Biochemist: The target is a CdiI immunity protein domain-containing protein from Gammaproteobacteria.

Its sequence is: MSGFESFVVDAQQCAALFRLGRDVEAGLAMIELIDEMHPRLDSTPRESQQQWAFLLGEMFACQEAQNWLALADYLEYELVEILTDNLSL

The starting binder is this nanobody: EVQLVESGGGLVQPGGSLRLSCAASGFIFEISILSWVRQAPGKGLEWVAVISGLYGSTDYVDSVKGRFTISRDNAKKSLYLQMNSLRAEDTAVYYCARIFNFSGDPFGSIIDVRGQGTLVTVSS

The predicted pose of the binder on its target:
């Protein structure tokens, strides 16, 4: 499985954990995912990098507000969209 | 690779001041929640101060409120701790850390500490 494909699976699993109320477990998975993704996104188009920066801002705002369901939505939909758009890279 | 490198520690008399610095790389600094934690000799880690990435909100452990100030410079990817009115009980190795607050505790439940720390000794 390519790195971006495995990131899609990881994002979906992370979102599921947030929806189950397993916030600490989900948060650890999210941190690991973000740290792994960040250096890989340097080679993507500028538009994808801008989408990533915006999405990270929204996700961390959810974390600070403890809005776990909104955070799960960003992981499952918006993050997966960015990753899917870049699978050929 | 995530890197956090602390500096600015030293020997200082009670009532004195120090400014600690932390140089960061390998993660998106501007949106990260950042913290100073410390470890006194023979003790566990104590959380000291936190600063949010998005709104710049700060908070402190009660024992340092009014004496310590946490700040960040996003352009330099740097975190700072201004320590005033230092006391002997502030003697510790100070670490900068990323904080991941998924437990509802504003001082975080997950502390990502990667550096060697910087030693602060407060002694006459």
């Amino acid at each position: 499985m390519s790195g971006f494909e495995s990131f899609v699976v990881d994002a979906q699993q992370c979102a599921a954990l947030f929806r189950l109320g397993r916030d600490v477990e989900a948060g650890l998975a999210m941190i690991e995912l973000i740290d792994e993704m960040h250096p890989r996104l340097d080679s993507t188009p500028r538009e994808s990098q801008q989408q990533w920066a915006f999405l990270l801002g929204e996700m961390f705002a959810c974390q600070e507000a403890q809005n776990w369901l909104a955070l799960a939505d960003y992981l499952e939909y918006e993050l997966v969209e960015i990753l899917t758009d870049n699978l050929s890279l | 690779e995530v890197q956090l490198v602390e500096s600015g520690g030293g020997l200082v008399q009670p009532g004195g001041s120090l400014r600690l610095s932390c140089a960061a790389s390998g993660f998106i600094f501007e949106i990260s929640i950042l913290s100073w934690v410390r470890q006194a000799p023979g003790k566990g880690l104590e959380w000291v101060a936190v600063i949010s990435g998005l709104y710049g909100s700060t908070d402190y452990v009660d024992s340092v409120k009014g004496r310590f100030t946490i700040s960040r410079d996003n352009a330099k990817k740097s975190l700072y701790l201004q320590m005033n009115s230092l006391r002997a009980e502030d003697t510790a190795v100070y670490y900068c850390a990323r904080i991941f607050n998924f437990s509802g505790d504003p001082f975080g439940s997950i502390i990502d500490v990667r550096g060697q720390g910087t030693l602060v000794t407060v002694s006459s």

Structural biologist: Every structure and outcome here is a computed prediction, with nothing measured in a lab.

Biochemist: How does Phe102Pro, in the binder's CDR3, affect the thermodynamic favourability of binding?

Structural biologist: It is predicted to go down. Phe102 rests against the target's Asp23, Gly27 and Trp68, whereas the mutant cannot be placed reliably. Losing the ring or restricting the backbone might be responsible in this setting. The starting design remains our template, the best so far.

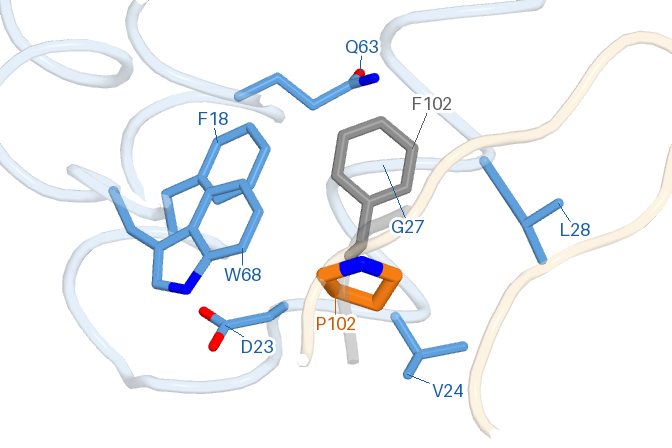
Phe102Pro near target Asp23, Gly27 and Trp68, with the old side chain gray, the new one orange and target residues blue. In every panel, a dashed line is a polar contact in that particular model; the description keeps to bonds found in a majority of the models.

Biochemist: Would the nanobody bind better or worse with Gly104His, in the same loop?

Structural biologist: Worse, by the prediction. The Gly104 backbone hydrogen-bonds to target Gln66, and with histidine no dependable complex emerges. The loop may need glycine's small size or flexibility, so glycine stays.

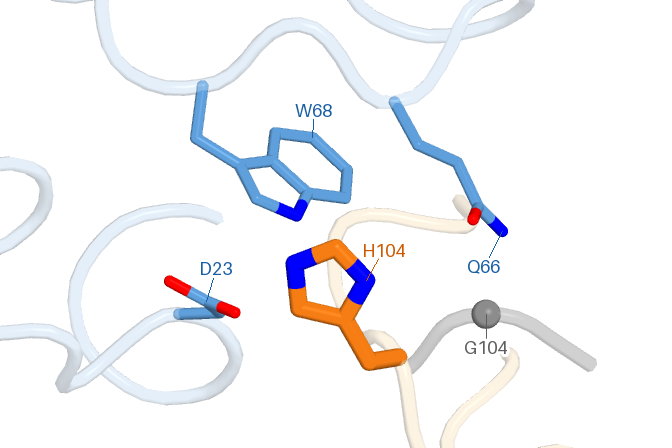
Gly104His beside target Asp23, Gln66 and Trp68.

Biochemist: What is the expected outcome of Asp112Ile, also in CDR3?

Structural biologist: Binding is likely improved. Asp112 sits close to the target's equally negative Asp35. Isoleucine presumably relieves that repulsion, and it packs against target Ile31. Binder Ile28 and Phe100 also pick up target Ile34 and Leu28 respectively, though binder Ile33 leaves target Glu64. This mutant becomes the template.

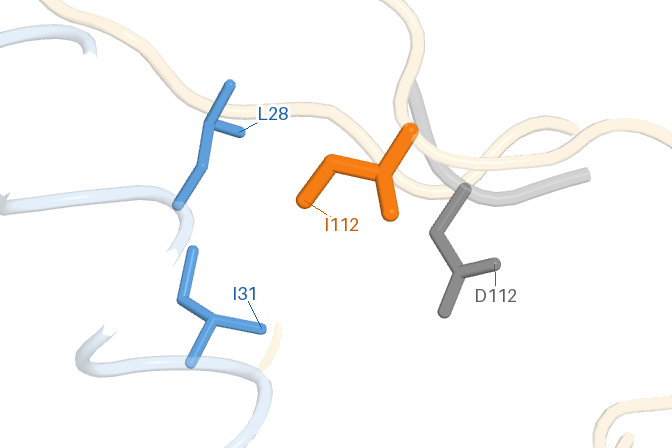
Asp112Ile with target Leu28 and Ile31.

Biochemist: Does Ile31Asp, in the binder's CDR1, gain or lose affinity?

Structural biologist: It loses a great deal of predicted affinity. The binder's Ile31 lies on target Leu56 and Phe60, a greasy patch where burying a carboxylate is probably costly. The mutant has no trustworthy binding position, and the template stands.

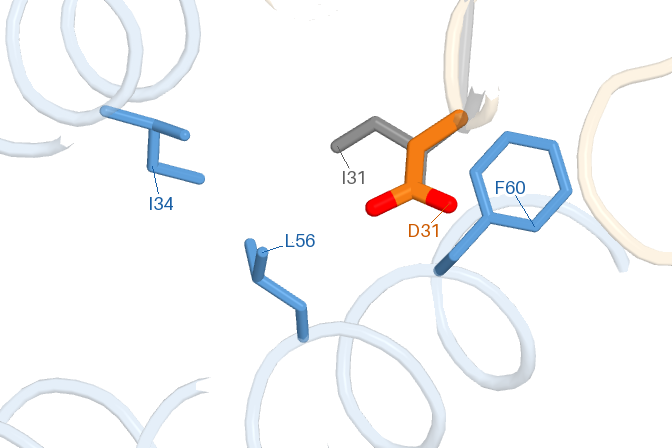
Ile31Asp laid onto the template's pose, with target Ile34, Leu56 and Phe60.

Biochemist: What does Phe100Tyr, in CDR3, do to the favourability of binding?

Structural biologist: It is essentially unaffected in the prediction. Both rings nestle among target Gly27, Leu28, Ile31, Gln63 and Trp68. Tyrosine also reaches target Val24 and hydrogen-bonds to the Asp23 backbone, while binder Ile28 loses target Ile34. The new bond may only repay the cost of stripping water from the hydroxyl. Phenylalanine stays.

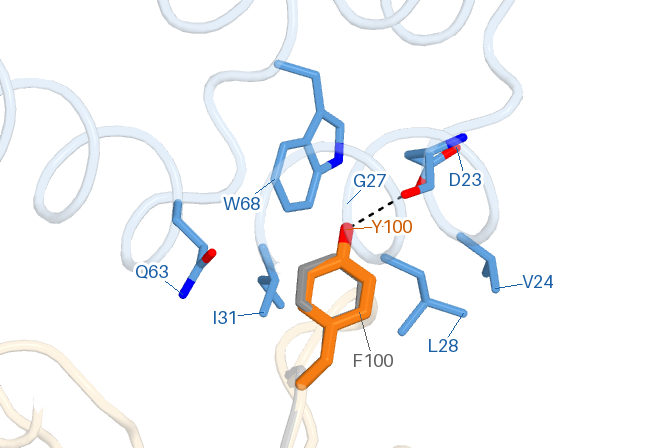
Phe100Tyr among target Asp23, Val24, Leu28, Ile31 and Trp68.

Biochemist: Is binding better or worse with Ile33Leu in CDR1 plus Ser52Lys in CDR2?

Structural biologist: Worse, as modelled. Ile33 presses on target Phe60, but leucine only grazes that ring and Gln63. Ser52 skims target Phe60 and Glu64, and lysine lies against Glu64 without a predicted salt bridge. Looser hydrophobic packing could explain the loss, but either replacement may be responsible, and neither is kept.

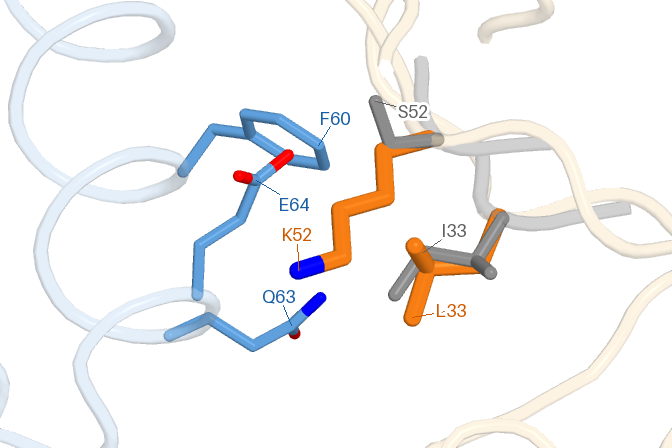
Ile33Leu and Ser52Lys with target Phe60, Gln63 and Glu64.

Biochemist: What should I expect from Ser103Gly in CDR3?

Structural biologist: Binding is likely impaired, so the template is unchanged. Serine and glycine both just brush target Gln66, so the contacts don't explain it. Perhaps a more flexible loop costs more to order on binding.

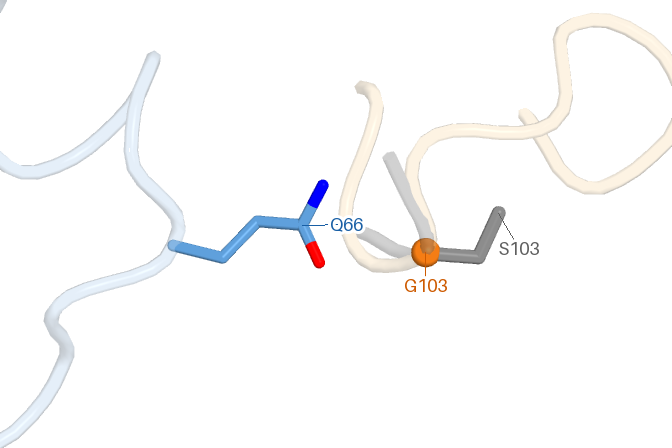
Ser103Gly next to target Gln66.

Biochemist: Does pairing Phe102Pro with Ser103Thr in CDR3 gain or lose affinity?

Structural biologist: It gains predicted affinity, and both replacements enter the template. Before and after, residue 102 meets target Val24 and residue 103 hardly reaches target Gln66, but binder Phe100 now contacts Val24 too. Proline and a branched threonine may set the loop's shape. Proline alone is unfavourable in the starting design, so the difference could come from Thr103 or from having Ile112 present.

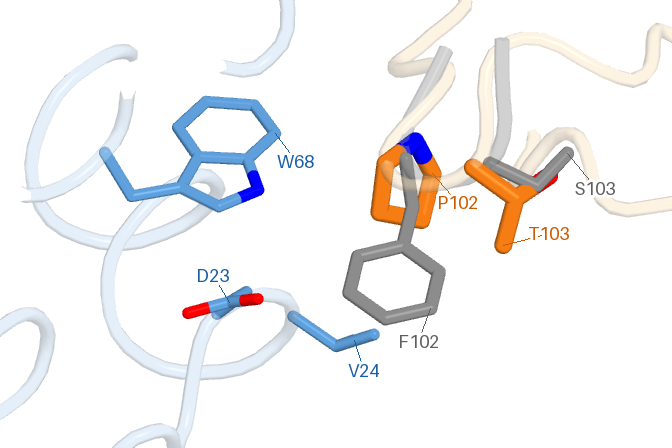
Phe102Pro and Ser103Thr with target Asp23, Val24 and Trp68.

Biochemist: How does the favourability of binding respond to Leu54Ile in CDR2?

Structural biologist: It goes up sharply in the prediction. Leucine contacts target Ala61, while isoleucine spans Phe60, Ala61 and Glu64 and makes a backbone hydrogen bond to that glutamate. Binder Ser52 now packs against and hydrogen-bonds to Glu64 as well, and binder Tyr55 settles on Ala61. Branching closer to the backbone seems to seat the whole loop on this helix. This is the new template.

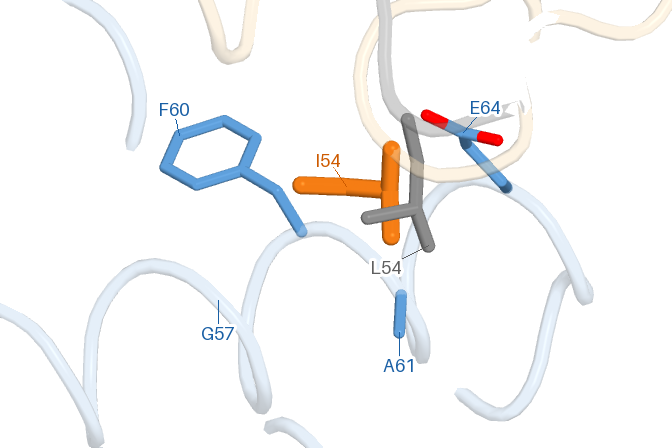
Leu54Ile with target Gly57, Phe60, Ala61 and Glu64.

Biochemist: Would it bind better or worse after Ile28Leu in CDR1 and Pro102Phe in CDR3?

Structural biologist: Far worse, by the prediction, so both are dropped. Residue 28 still meets target His38 and Leu56, and residue 102 still meets target Val24. The lost packing is elsewhere, between binder Ser52 and target Glu64 and between binder Phe100 and Val24. That suggests shifted loops, but I can't assign the loss to one replacement.

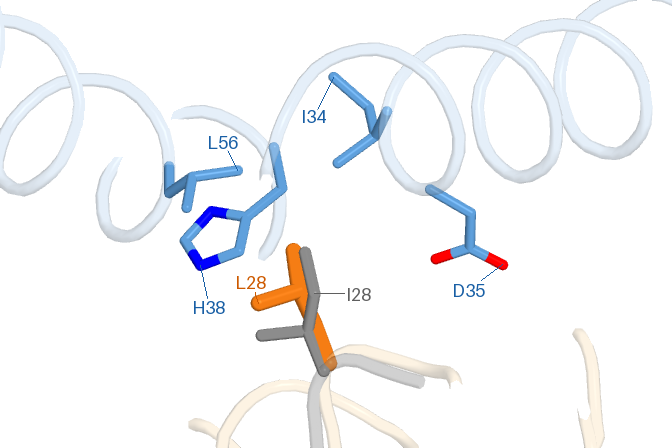
Ile28Leu with target Ile34, Asp35, His38 and Leu56.

Biochemist: What is the expected result of Phe100Gly in CDR3?

Structural biologist: Binding is likely to be severely impaired. Phe100 fills a site lined by target Val24, Gly27, Leu28, Ile31, Gln63 and Trp68. Without the ring, the nanobody is modelled in a different position, with Gly100 just skimming target Asp85 and Asn86. The ring looks like an anchor, and it stays.

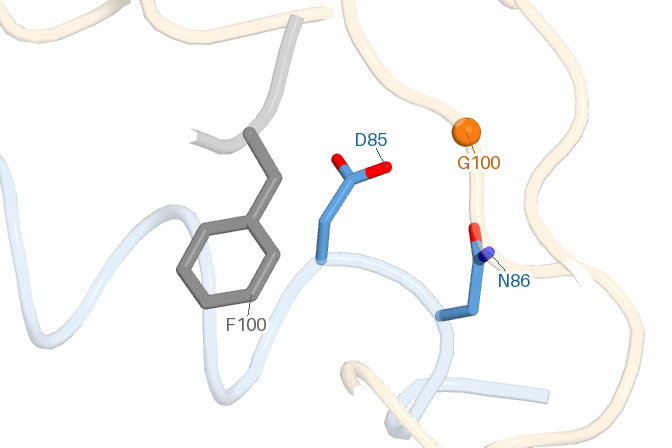
Phe100Gly near target Asp85 and Asn86, with the template laid onto the mutant's pose.

Biochemist: Is affinity gained or lost with Ile28His in CDR1 alongside Phe100Tyr?

Structural biologist: Predicted affinity is lost. His28 keeps target His38 and Leu56 and adds a hydrogen bond to His38. Tyr100 keeps the ring's contacts and bonds to the target's Asp23 backbone. Binder Ile31 gains target Leu56 and binder Thr103 a backbone bond to target Gln66, while binder Ser52 loses its packing on target Glu64. Since tyrosine alone is neutral in an earlier template, I suspect the more polar histidine, though the pair doesn't prove it. Neither is kept.

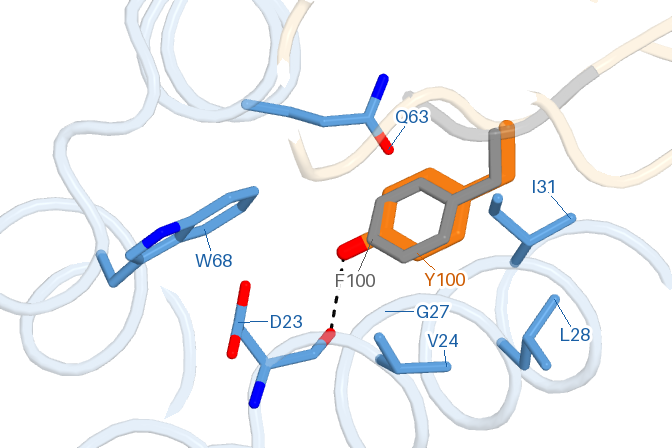
Phe100Tyr in the double mutant, with target Asp23, Val24, Gln63 and Trp68.

Biochemist: How do Ile28Trp in CDR1 and Gly53Ile in CDR2 affect favourability?

Structural biologist: It is computed to fall steeply. Tryptophan keeps target His38 and Leu56, adding Ile34, Leu41 and a backbone hydrogen bond with Asp35. Ile53 reaches target Phe60 but gives up glycine's backbone bond to Glu64. Binder Ser52 also lets go of Glu64, and binder Tyr55 of target Ala61. Disturbing CDR2 may outweigh the added packing, though either bulky residue could cause that. The template stands.

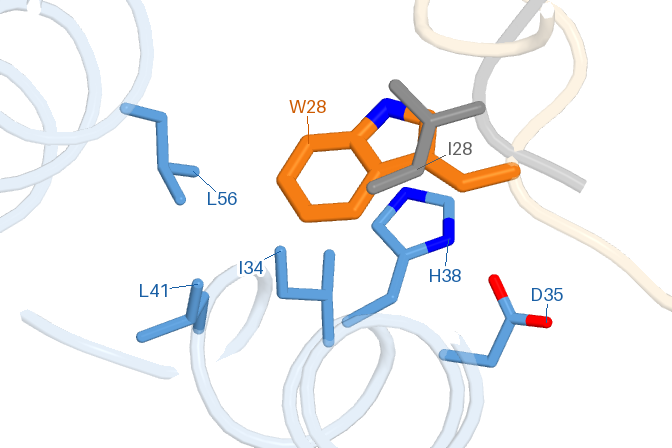
Ile28Trp with target Ile34, Asp35, His38, Leu41 and Leu56.

Biochemist: Better or worse with Ile54His in CDR2 and Pro102Phe in CDR3?

Structural biologist: Much worse, as modelled. His54 retains target Ala61 and the backbone bond to Glu64, but trades packing on Phe60 and Glu64 for Gly57. Binder Ser52 loses its packing on Glu64, and binder Tyr55 loses Ala61 and its backbone bond to Glu64. Residue 102 touches target Val24 either way. CDR2 appears loosened, though removing proline may contribute, and neither replacement is carried forward.

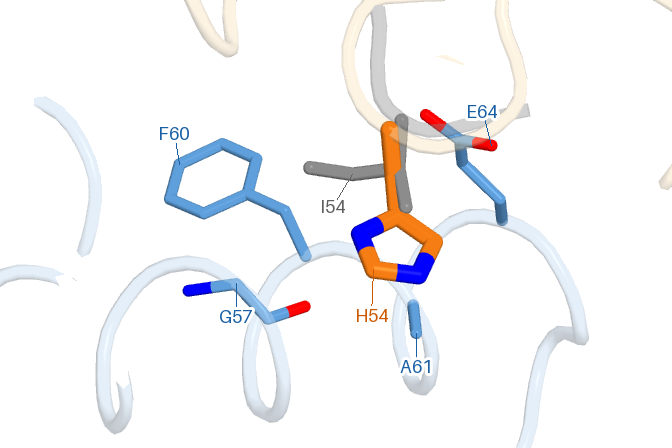
Ile54His with target Gly57, Phe60, Ala61 and Glu64.

Biochemist: What do you expect from Ile31Phe in the binder's CDR1?

Structural biologist: Likely weaker binding than the template's. Isoleucine contacts target Phe60, and the ring extends to Leu56 and Gly57 as well, while binder Ile28 gains target Ile34. However, binder Ser52 and Tyr55 lose the same contacts with target Glu64 and Ala61 as in the previous mutant. The extra bulk may nudge CDR2 away, so isoleucine stays.

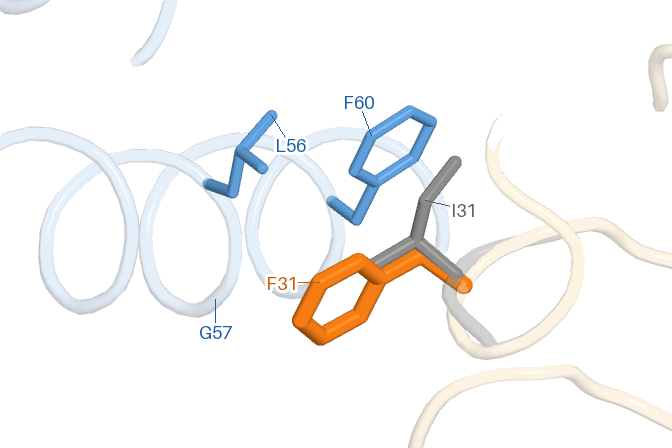
Ile31Phe with target Leu56, Gly57 and Phe60.

Biochemist: Does the CDR3 pair Gly104Gln and Ile110Val gain or lose affinity?

Structural biologist: It is predicted to lose heavily and is set aside. In the template, Gly104 lightly touches target Gln66 and Ile110 leans on target Leu28. The mutant's placement is too uncertain to read contacts from. A need for glycine would fit Gly104His too, but the shorter valine may also sacrifice packing.

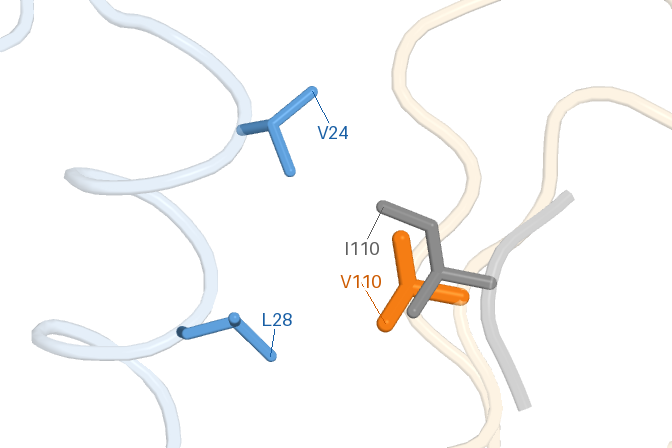
Ile110Val with target Val24 and Leu28.

Biochemist: What happens to favourability with Ser52Thr in CDR2 and Arg98Gly in CDR3?

Structural biologist: It drops greatly in the prediction, so the template is retained. Ser52 hydrogen-bonds to and packs against target Glu64, and Arg98 forms a salt bridge with target Asp35. The mutant yields no convincing complex. Losing the charge pair is a plausible cause, but threonine's added methyl could also crowd CDR2.

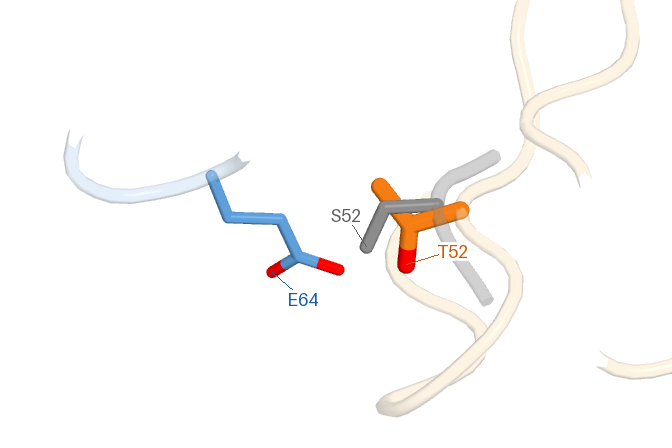
Ser52Thr beside target Glu64.

Biochemist: Which design ranks best overall?

Structural biologist: The template carrying Leu54Ile, Phe102Pro, Ser103Thr and Asp112Ile, which is predicted to bind far better than the starting design.

Its sequence is: EVQLVESGGGLVQPGGSLRLSCAASGFIFEISILSWVRQAPGKGLEWVAVISGIYGSTDYVDSVKGRFTISRDNAKKSLYLQMNSLRAEDTAVYYCARIFNPTGDPFGSIIIVRGQGTLVTVSS

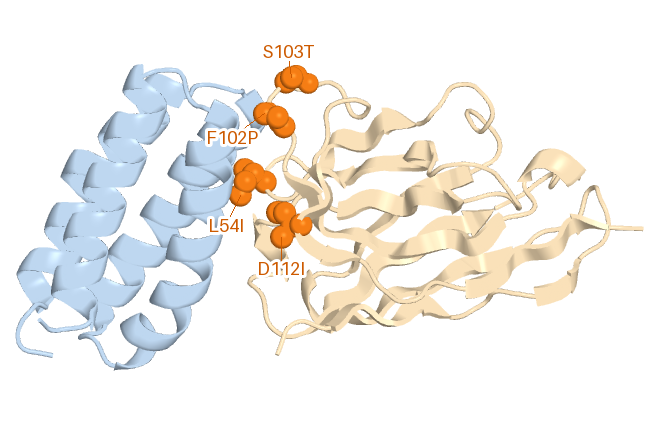
The whole final complex, with the target pale blue, the binder pale orange and side chains that differ from the start as orange spheres.

Biochemist: So what does this target want from a binder?

Structural biologist: The predictions favour closely fitted hydrophobic side chains along its helices. In CDR3, that means an aromatic ring at 100 between target Leu28, Ile31 and Trp68, with tyrosine offering no advantage over phenylalanine. Binder Ile110 and Ile112 cover Leu28 and Ile31 alongside it, and binder Pro102 and Thr103 are favoured as a pair. In CDR1, isoleucines at 28, 31 and 33 suit the surface running from target His38 across Leu56 and Phe60 to Glu64.

The target's acidic residues appear to want polar partners. Binder Arg98 pairs with target Asp35, while binder Ser52 and the backbone of residues 53 to 55 hydrogen-bond to target Glu64, an arrangement that isoleucine at 54 seems to support.

The predictions disfavour negative charge at binder positions 31 and 112, glycine at 100 or 103, and replacing Gly104. They also argue against accepting extra packing or hydrogen bonds elsewhere if CDR2 loosens its hold on target Glu64.